# Side-chain changes in a minibinder against MazG

The target is the MazG nucleotide pyrophosphohydrolase from Bacteria candidate phyla.

Target sequence: MSKKVVIAGSASLPEKIDYWKRIWEDQGYLVTAYPRQLPVETFFEEYPRVHTEFFKQITEADILFVMNEDKNGIKGYLGAESFAEMGFGVARDLLHKNHLKIVLLQVPDSSVQSYDEIMLWLQLGWISLYAANR

Starting binder sequence: RRARADRKAGPFTGPRERRRARAQARFSFNTAEAIIRQWEPSGEREDGVFAPPGGLELLEEQLDDLVDEIHKYDPDAADRLDALIDELLAAQ

Predicted complex (target, then binder):
């Protein structure tokens, strides 16, 4: 059975999203959700539906891949939205004995607002580093 | 955590700032150790998840970034991590 991956990350990096979709698909995974740019004109109307569906896909996934690619000169950039999605996955694992594997692409630069929390979650093994998987 | 705008210029100009820097370096060092433990085997790899392209080389890059980060705060701690990474690589 194909395992399911949800990709979290910045919707402003479509080439990186396409790249990582291919990487996961080449390893036999089904990518069931990924970041999308929403139209400016309908943003407020679409945001609740799109994000509700995204959270639903996280609940059904085997892997949440947090694609914290470099952005605006910041290595391992992670915005507030993606951090919240990662935190949702962590909370589900802690509270519901979920078997979601949460995988972070990069150790973030120390300028990332959530740096300390991300580092702590790596220390606790609540999330894992992509490169450290064997 | 107190906002960085409340601090004087210069990253480590007094005893309190040096203690904070060492604490920050230790915090980042703990993360590096956790990452190494994730890589270093136990009896069993977590089977069936995935195999990153570039595996060990990619891991080395991430650990080197941590060495650089720690060096900003505590160069001696950065040297210790660097040696630990060398040991990891030599064991492969």
């Amino acid at each position: 059975m194909s395992k399911k991956v949800v990709i979290a990350g910045s919707a402003s990096l479509p080439e990186k999203i396409d790249y990582w979709k291919r990487i996961w698909e080449d390893q036999g995974y089904l990518v069931t959700a990924y970041p999308r740019q929403l139209p400016v004109e309908t943003f407020f109307e679409e945001y609740p539906r799109v994000h509700t569906e995204f959270f639903k896909q996280i609940t059904e996934a085997d892997i949440l891949f947090v694609m914290n690619e470099d952005k605006n000169g910041i290595k391992g950039y992670l915005g507030a939205e993606s951090f919240a999605e990662m935190g949702f996955g962590v909370a589900r694992d802690l509270l519901h004995k979920n078997h979601l594997k949460i995988v972070l692409l990069q150790v973030p630069d120390s300028s990332v607002q959530s740096y300390d929390e991300i580092m702590l979650w790596l220390q606790l093994g609540w999330i894992s580093l992509y490169a450290a998987n064997r | 955590r107190r906002a960085r705008a409340d601090r004087k210029a210069g990253p480590f100009t007094g005893p309190r700032e040096r203690r904070r820097a060492r604490a920050q370096a230790r915090f980042s060092f703990n993360t590096a150790e956790a990452i190494i433990r994730q890589w270093e085997p136990s009896g069993e790899r977590e089977d069936g998840v995935f195999a990153p392209p570039g595996g060990l080389e990619l891991l080395e890059e991430q650990l080197d970034d941590l060495v650089d980060e720690i060096h900003k705060y505590d160069p001696d701690a950065a040297d210790r991590l660097d040696a630990l990474i060398d040991e990891l690589l030599a064991a492969q």

All structures and binding outcomes described here are computed predictions, and none has been measured in an experiment.

## Trial 1: P53Q

P53Q is predicted to be severely damaging relative to the starting design, which is the initial baseline. P53 sits in a binder loop and rests against the target's Y130, whereas the glutamine variant cannot be placed reliably on the target. Proline both restricts the backbone and offers a nonpolar ring to an aromatic partner, so a flexible, polar replacement probably gives up both benefits.

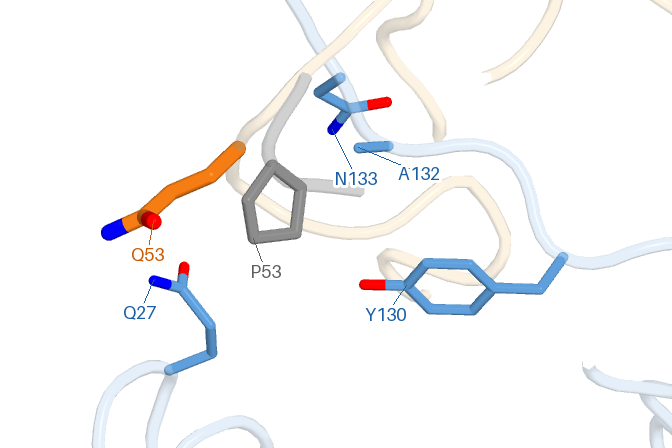
P53Q beside target Q27, Y130, A132 and N133, with the old side chain in gray, the new one in orange and target residues in blue. Each close-up shows one of several predicted models, with close polar atoms joined by dashes; the description keeps to bonds found in a majority of the models.

## Trial 2: L59Y

With L59Y, predicted affinity decreases sharply, and the baseline stands. L59, on the binder's second helix, lies against the target's A131 and A132. Tyrosine leaves the binding arrangement uncertain. Packing against alanines brings a side chain close to the target backbone, where a large ring may not fit.

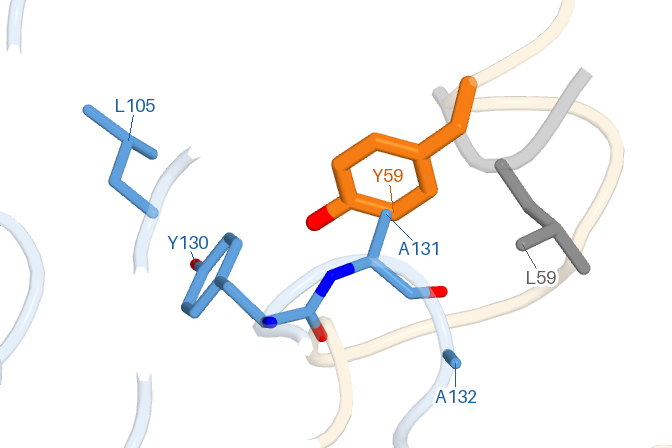
L59Y superimposed on the baseline pose, with target L105, Y130, A131 and A132.

## Trial 3: Q62I

Q62I is strongly disfavored by the calculation and is dropped. From the second helix, Q62 contacts the target's Q106 and L129 and hydrogen bonds to the backbone of its V107. No dependable complex emerges with isoleucine. Its side chain cannot form that hydrogen bond, which suggests that nonpolar packing alone is insufficient here.

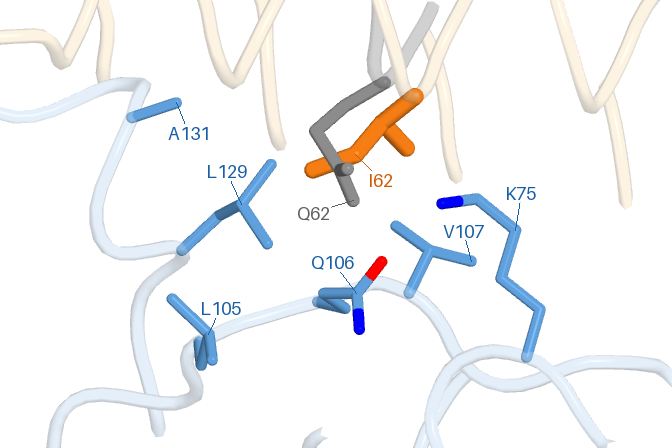
Q62I overlaid on the baseline pose, with target K75, L105, Q106, V107, L129 and A131.

## Trial 4: L58A

L58A makes the modelled interface deteriorate greatly, so leucine stays. In the baseline, this second-helix residue only grazes the target's Y130 and A131, yet the alanine variant has no well-defined bound position. Such light contact hardly explains the loss. Leucine may also support the binder's own fold.

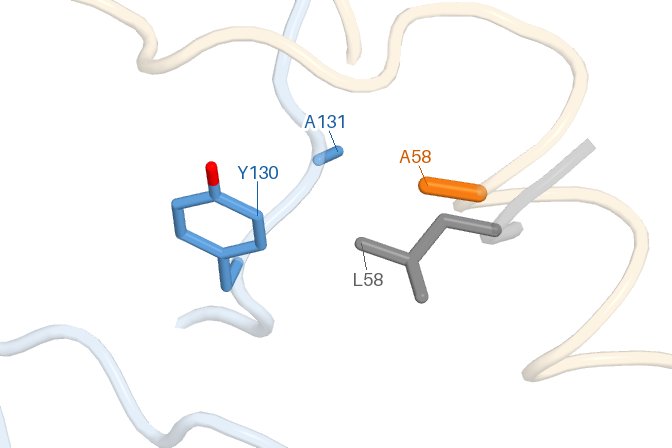
L58A next to target Y130 and A131.

## Trial 5: F50P

F50P is predicted to be advantageous and enters the baseline. F50 reaches from the binder loop to the target's W24, Y29, I63, V103, Y130 and N133. Proline covers a smaller patch, formed by target W24 and Q27. Elsewhere, binder E61 gains a salt bridge to target K75, while binder A51 loses its backbone hydrogen bond to target Q27 and binder P52 parts from target N133.

The broader contacts therefore belong to the less favored residue. One possible reason is that proline holds the loop in a shape that suits the interface as a whole.

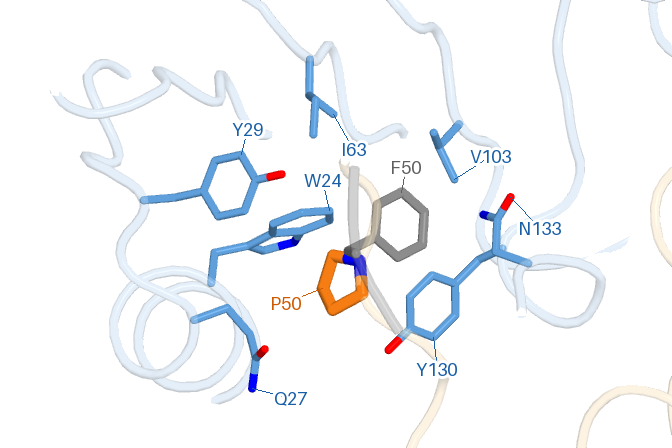
F50P among target W24, Q27, Y29, I63, V103, Y130 and N133.

## Trial 6: F27M

After F27M, predicted affinity decreases against the new baseline, and the change is set aside. F27, on the first helix, packs against the target's D116, M119 and Q123. Methionine keeps the D116 and M119 contacts and a backbone hydrogen bond to Q123, and adds target Y115, but no longer packs against Q123. A rigid, flat ring seems to cover this helical surface better than a flexible chain.

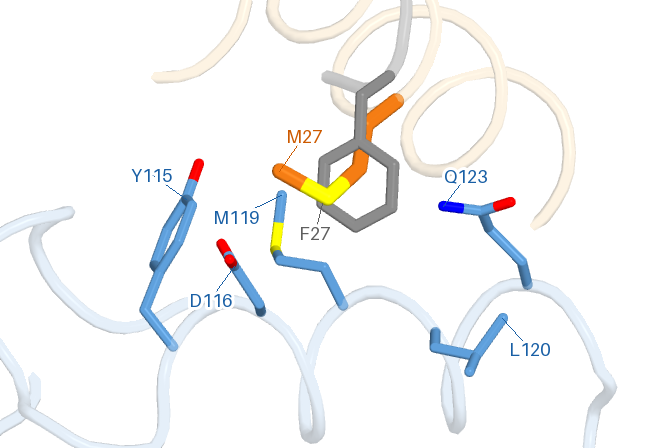
F27M with target Y115, D116, M119, L120 and Q123.

## Trial 7: L59I

L59I is predicted to be highly damaging, leaving the baseline as it is. Leucine's packing against target A131 and A132 gives way to a complex with no trustworthy geometry. Isoleucine is equally large and similarly nonpolar, so shape is the likely problem. It branches closer to the backbone, which shifts its bulk and suits a helix less well.

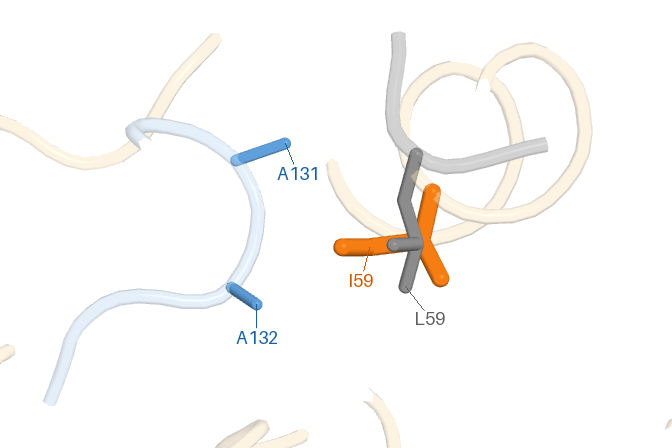
L59I facing target A131 and A132.

## Trial 8: F27R

With F27R, the modelled interface deteriorates markedly, and phenylalanine remains. Arginine forms a salt bridge with target D116 but gives up the ring's packing and the backbone hydrogen bond to target Q123. Binder N30 and T31 also lose interactions with Q123. New contacts from binder Q24 to target Y115 and D116 do not make up the difference. As with methionine, the loss of packing around Q123 may be the decisive cost.

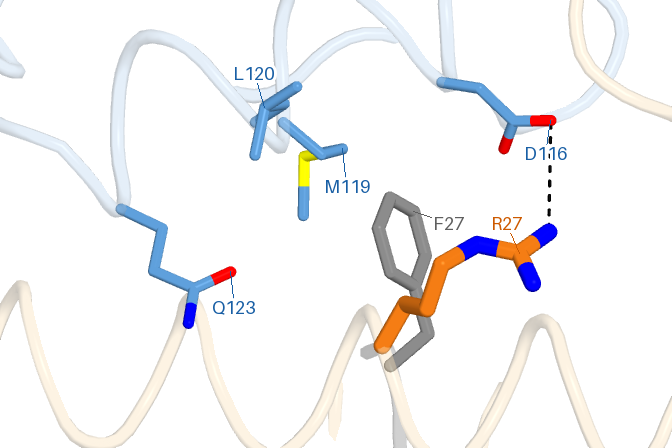
F27R alongside target D116, M119, L120 and Q123.

## Trial 9: P50L

P50L is disfavored by the calculation, so proline is retained. Leucine still touches target Q27 but exchanges W24 for Y29. Farther away, binder Q38 and W39 lose hydrogen bonds to target N133 and R134, respectively, and binder E61 loses its salt bridge to target K75. These scattered effects fit the idea that proline matters through loop geometry.

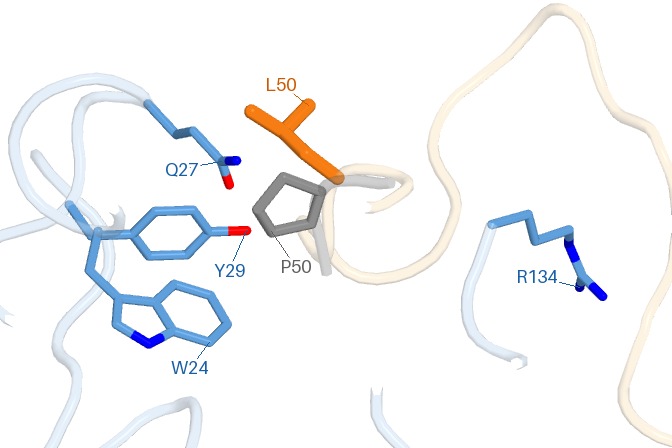
P50L near target W24, Q27, Y29 and R134.

## Trial 10: L58I

L58I causes a large decrease in predicted affinity and is discarded. In the current baseline, L58 packs against both Y130 and A131 of the target. Isoleucine reaches only A131, and binder Q38 loses its hydrogen bond to target N133. Since alanine also fares poorly, this position appears to depend on leucine's particular shape.

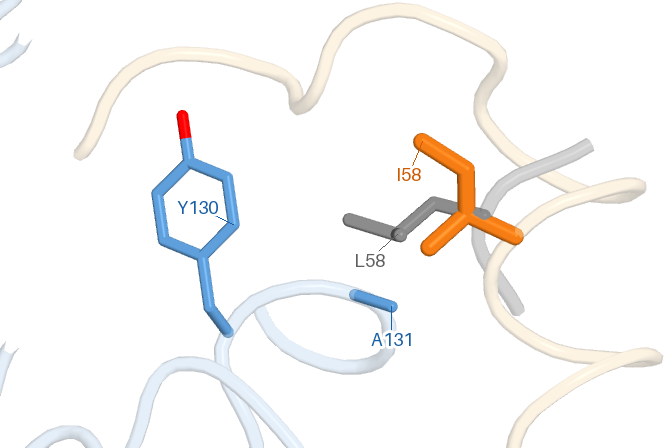
L58I beside target Y130 and A131.

## Trial 11: A51Y

A51Y is predicted to be very damaging, and the baseline keeps alanine. This loop residue only brushes the target's Y130, N133 and R134, and tyrosine finds no lasting contact at all. Binder W39 also loses its packing and backbone hydrogen bond with target R134, and binder Q38 its bond to target N133. The bulky ring may disturb how the target's C-terminal tail lies against the binder.

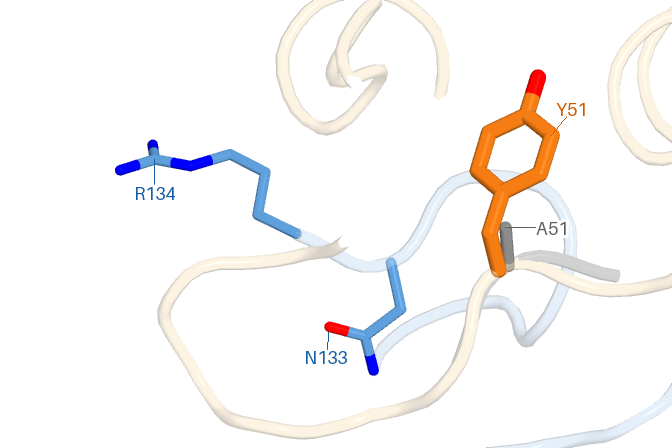
A51Y with target N133 and R134.

## Trial 12: G48D

With G48D, the modelled interface improves, and the change joins F50P in the baseline. Aspartate preserves this loop position's backbone hydrogen bond to target Y29 and adds a salt bridge to target K3. Binder P50, A51 and P53 gain packing against target Y29, R134 and I23, respectively, although binder L58 leaves target Y130. The benefit could come from the charge pairing, from a loop made less flexible by removing glycine, or from both.

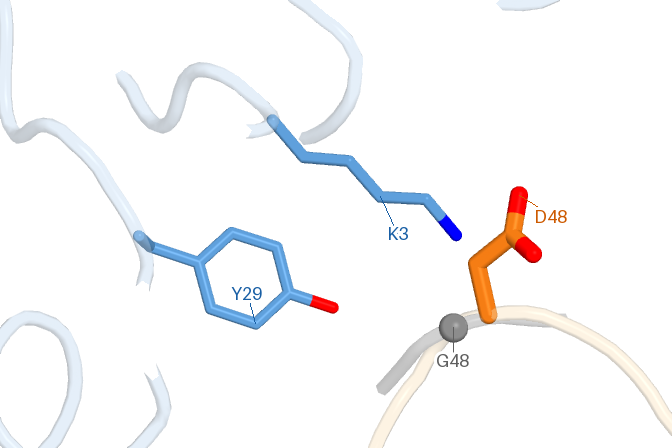
G48D next to target K3 and Y29.

## Trial 13: P41E

P41E increases predicted affinity and is carried forward with G48D/F50P. At the end of the first helix, P41 packs against target R134, which glutamate scarcely touches. Binder S42 gains a hydrogen bond to the backbone of R134, while binder Q38 loses its bond to target N133 and binder P52 its contact with target A131.

Despite the opposite charges, no salt bridge appears between E41 and R134. Removing proline may instead let the end of the helix adjust and bring S42 into position.

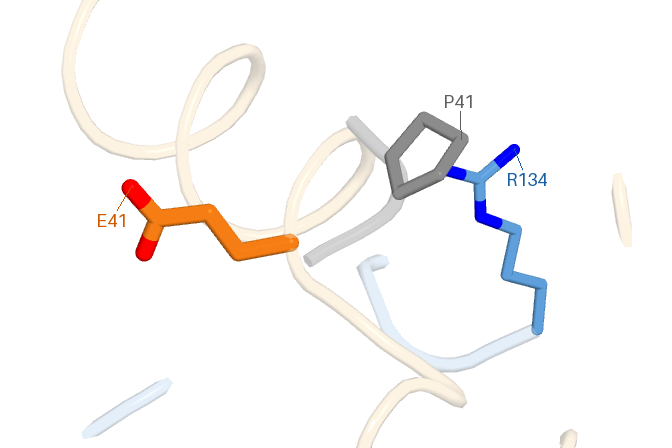
P41E near target R134.

## Trial 14: L59K

L59K is heavily disfavored by the calculation and goes no further. Leucine now rests on target A131, and the lysine variant yields no convincing bound structure. Placing a charge against this small nonpolar patch is probably costly. Together with tyrosine and isoleucine, the result points to narrow requirements for size, shape and polarity.

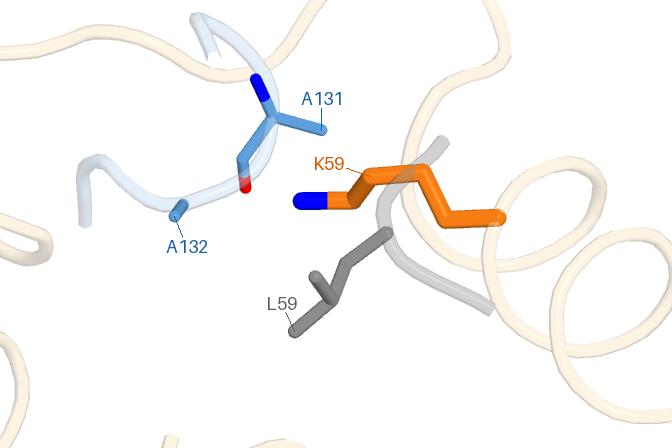
L59K laid onto the baseline pose, with target A131 and A132.

## Trial 15: D65V

D65V is predicted to be tolerated, with no clear gain, so the baseline is unchanged. On the second helix, D65 forms a salt bridge with target K75. Valine packs against target V107 instead, and binder S28 loses a hydrogen bond to target Y115. The new nonpolar contact may offset these losses, or the salt bridge may contribute little.

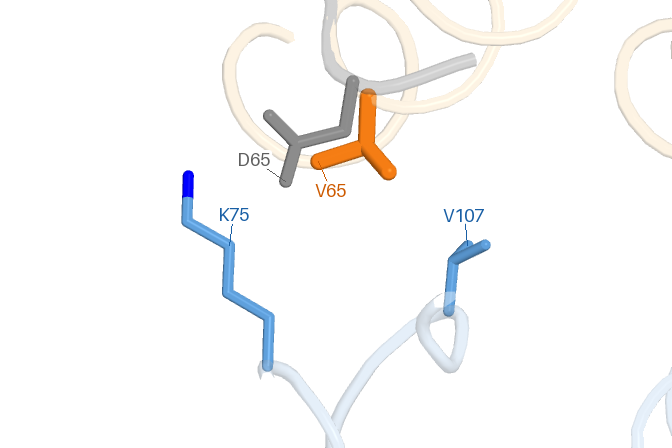
D65V with target K75 and V107.

## Trial 16: E40A

E40A leaves predicted affinity about the same and is not adopted. This first-helix position hydrogen bonds to target R134 through its backbone, which alanine can do just as glutamate does. Other contacts shift in both directions: binder L58 regains target Y130, for example, while binder P53 loses target W20. The glutamate side chain appears dispensable.

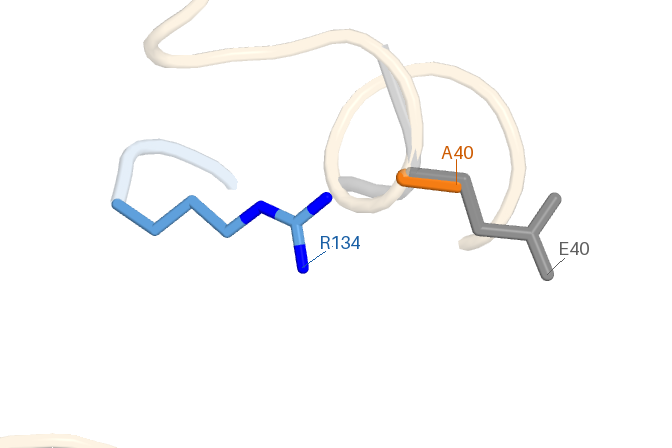
E40A beside target R134.

## Trial 17: W39Y

W39Y is neither favored nor disfavored by the calculation, and tryptophan stays. On the first helix, tyrosine retains the packing against target A132 and R134 and the backbone hydrogen bond to R134. Contact with target N133 disappears, while binder E61 gains a salt bridge to target K75. Either aromatic ring seems able to support the target's tail.

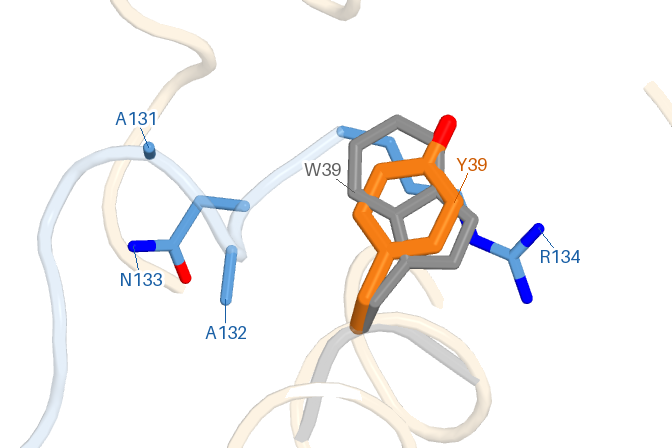
W39Y alongside target A131, A132, N133 and R134.

## Trial 18: Q62K

With Q62K, predicted affinity decreases steeply, so glutamine is kept. Lysine touches and hydrogen bonds to target Q106, but loses target L129 and the bond to the V107 backbone. Binder P53 also separates from target W20 and I23, despite gains elsewhere in the loop. Neither lysine nor isoleucine substitutes for glutamine, suggesting that the reach and geometry of its amide matter.

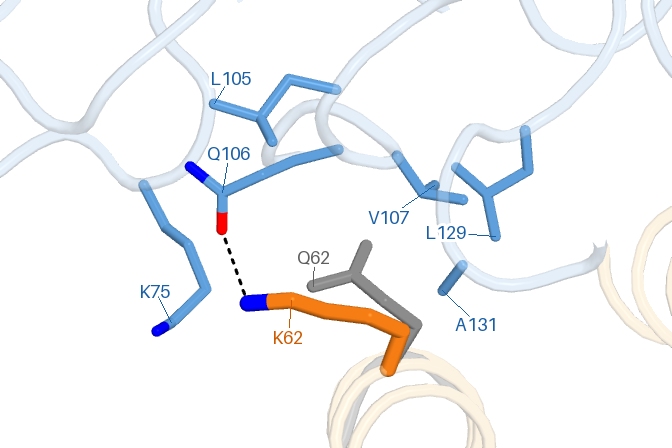
Q62K among target K75, L105, Q106, V107, L129 and A131.

## Trial 19: E46I

E46I is predicted to be roughly neutral, and the baseline stands. E46, in the binder loop, makes only glancing contact with target K3, and isoleucine has no persistent partner. Binder P52 regains target A131 without evident benefit. A position this peripheral plausibly has room for quite different chemistry.

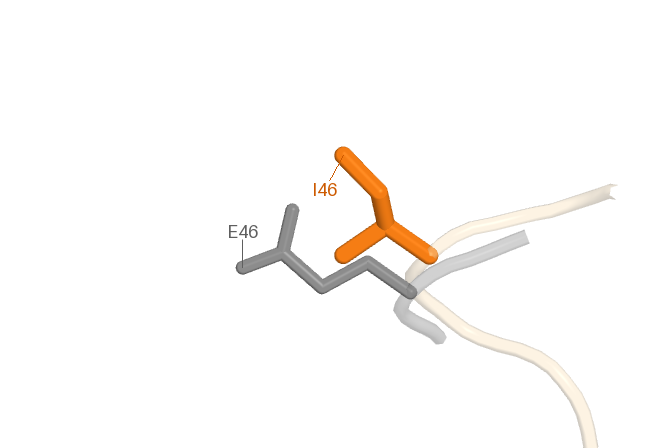
E46I, with no target residue near enough to be drawn.

## The resulting design: P41E/G48D/F50P

The best design in the series carries P41E/G48D/F50P. The calculation favors it strongly over the start and models its interface with confidence.

Final binder sequence: RRARADRKAGPFTGPRERRRARAQARFSFNTAEAIIRQWEESGEREDDVPAPPGGLELLEEQLDDLVDEIHKYDPDAADRLDALIDELLAAQ

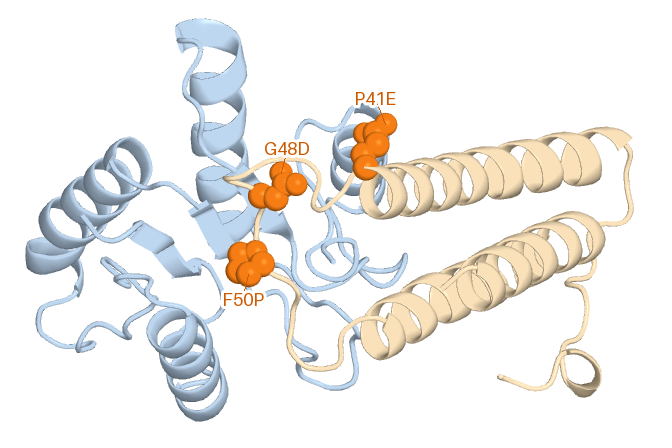
The whole final complex, with the target in pale blue, the binder in pale orange and the P41E/G48D/F50P side chains as orange spheres.

## What this target wants from a binder

On the first helix, the predictions favor phenylalanine at position 27 over methionine or arginine, covering target D116, M119 and Q123. Binder N30, T31, A34, I35 and Q38 extend this face toward target L129, though no trial tests them. The target's tail is held by an aromatic residue at binder position 39, either tryptophan or tyrosine, and by backbone-mediated hydrogen bonds. Nearby, glutamate is preferred to proline at binder position 41.

In the loop, the predictions favor aspartate at 48, a small residue at 51, and prolines at 50 and 53 against the target's aromatic surface of W20, W24, Y29 and Y130. The salt bridge from D48 is not among the final design's main contacts, so its role remains uncertain. In that model, binder D47 pairs with target K101, and binder V49 packs against target K101, V103, Y130 and N133.

On the second helix, the predictions favor leucines at 58 and 59 against target A131, and glutamine at 62 to bond with the backbone of target V107.

Binder positions 40, 46 and 65 each tolerate the nonpolar replacement tried. The predictions argue against a bulky ring at 51, glutamine in place of P53, and exchanging close packing for a charged side chain at 27, 59 or 62. At 58 and 59, they disfavor even a change as mild as leucine to isoleucine.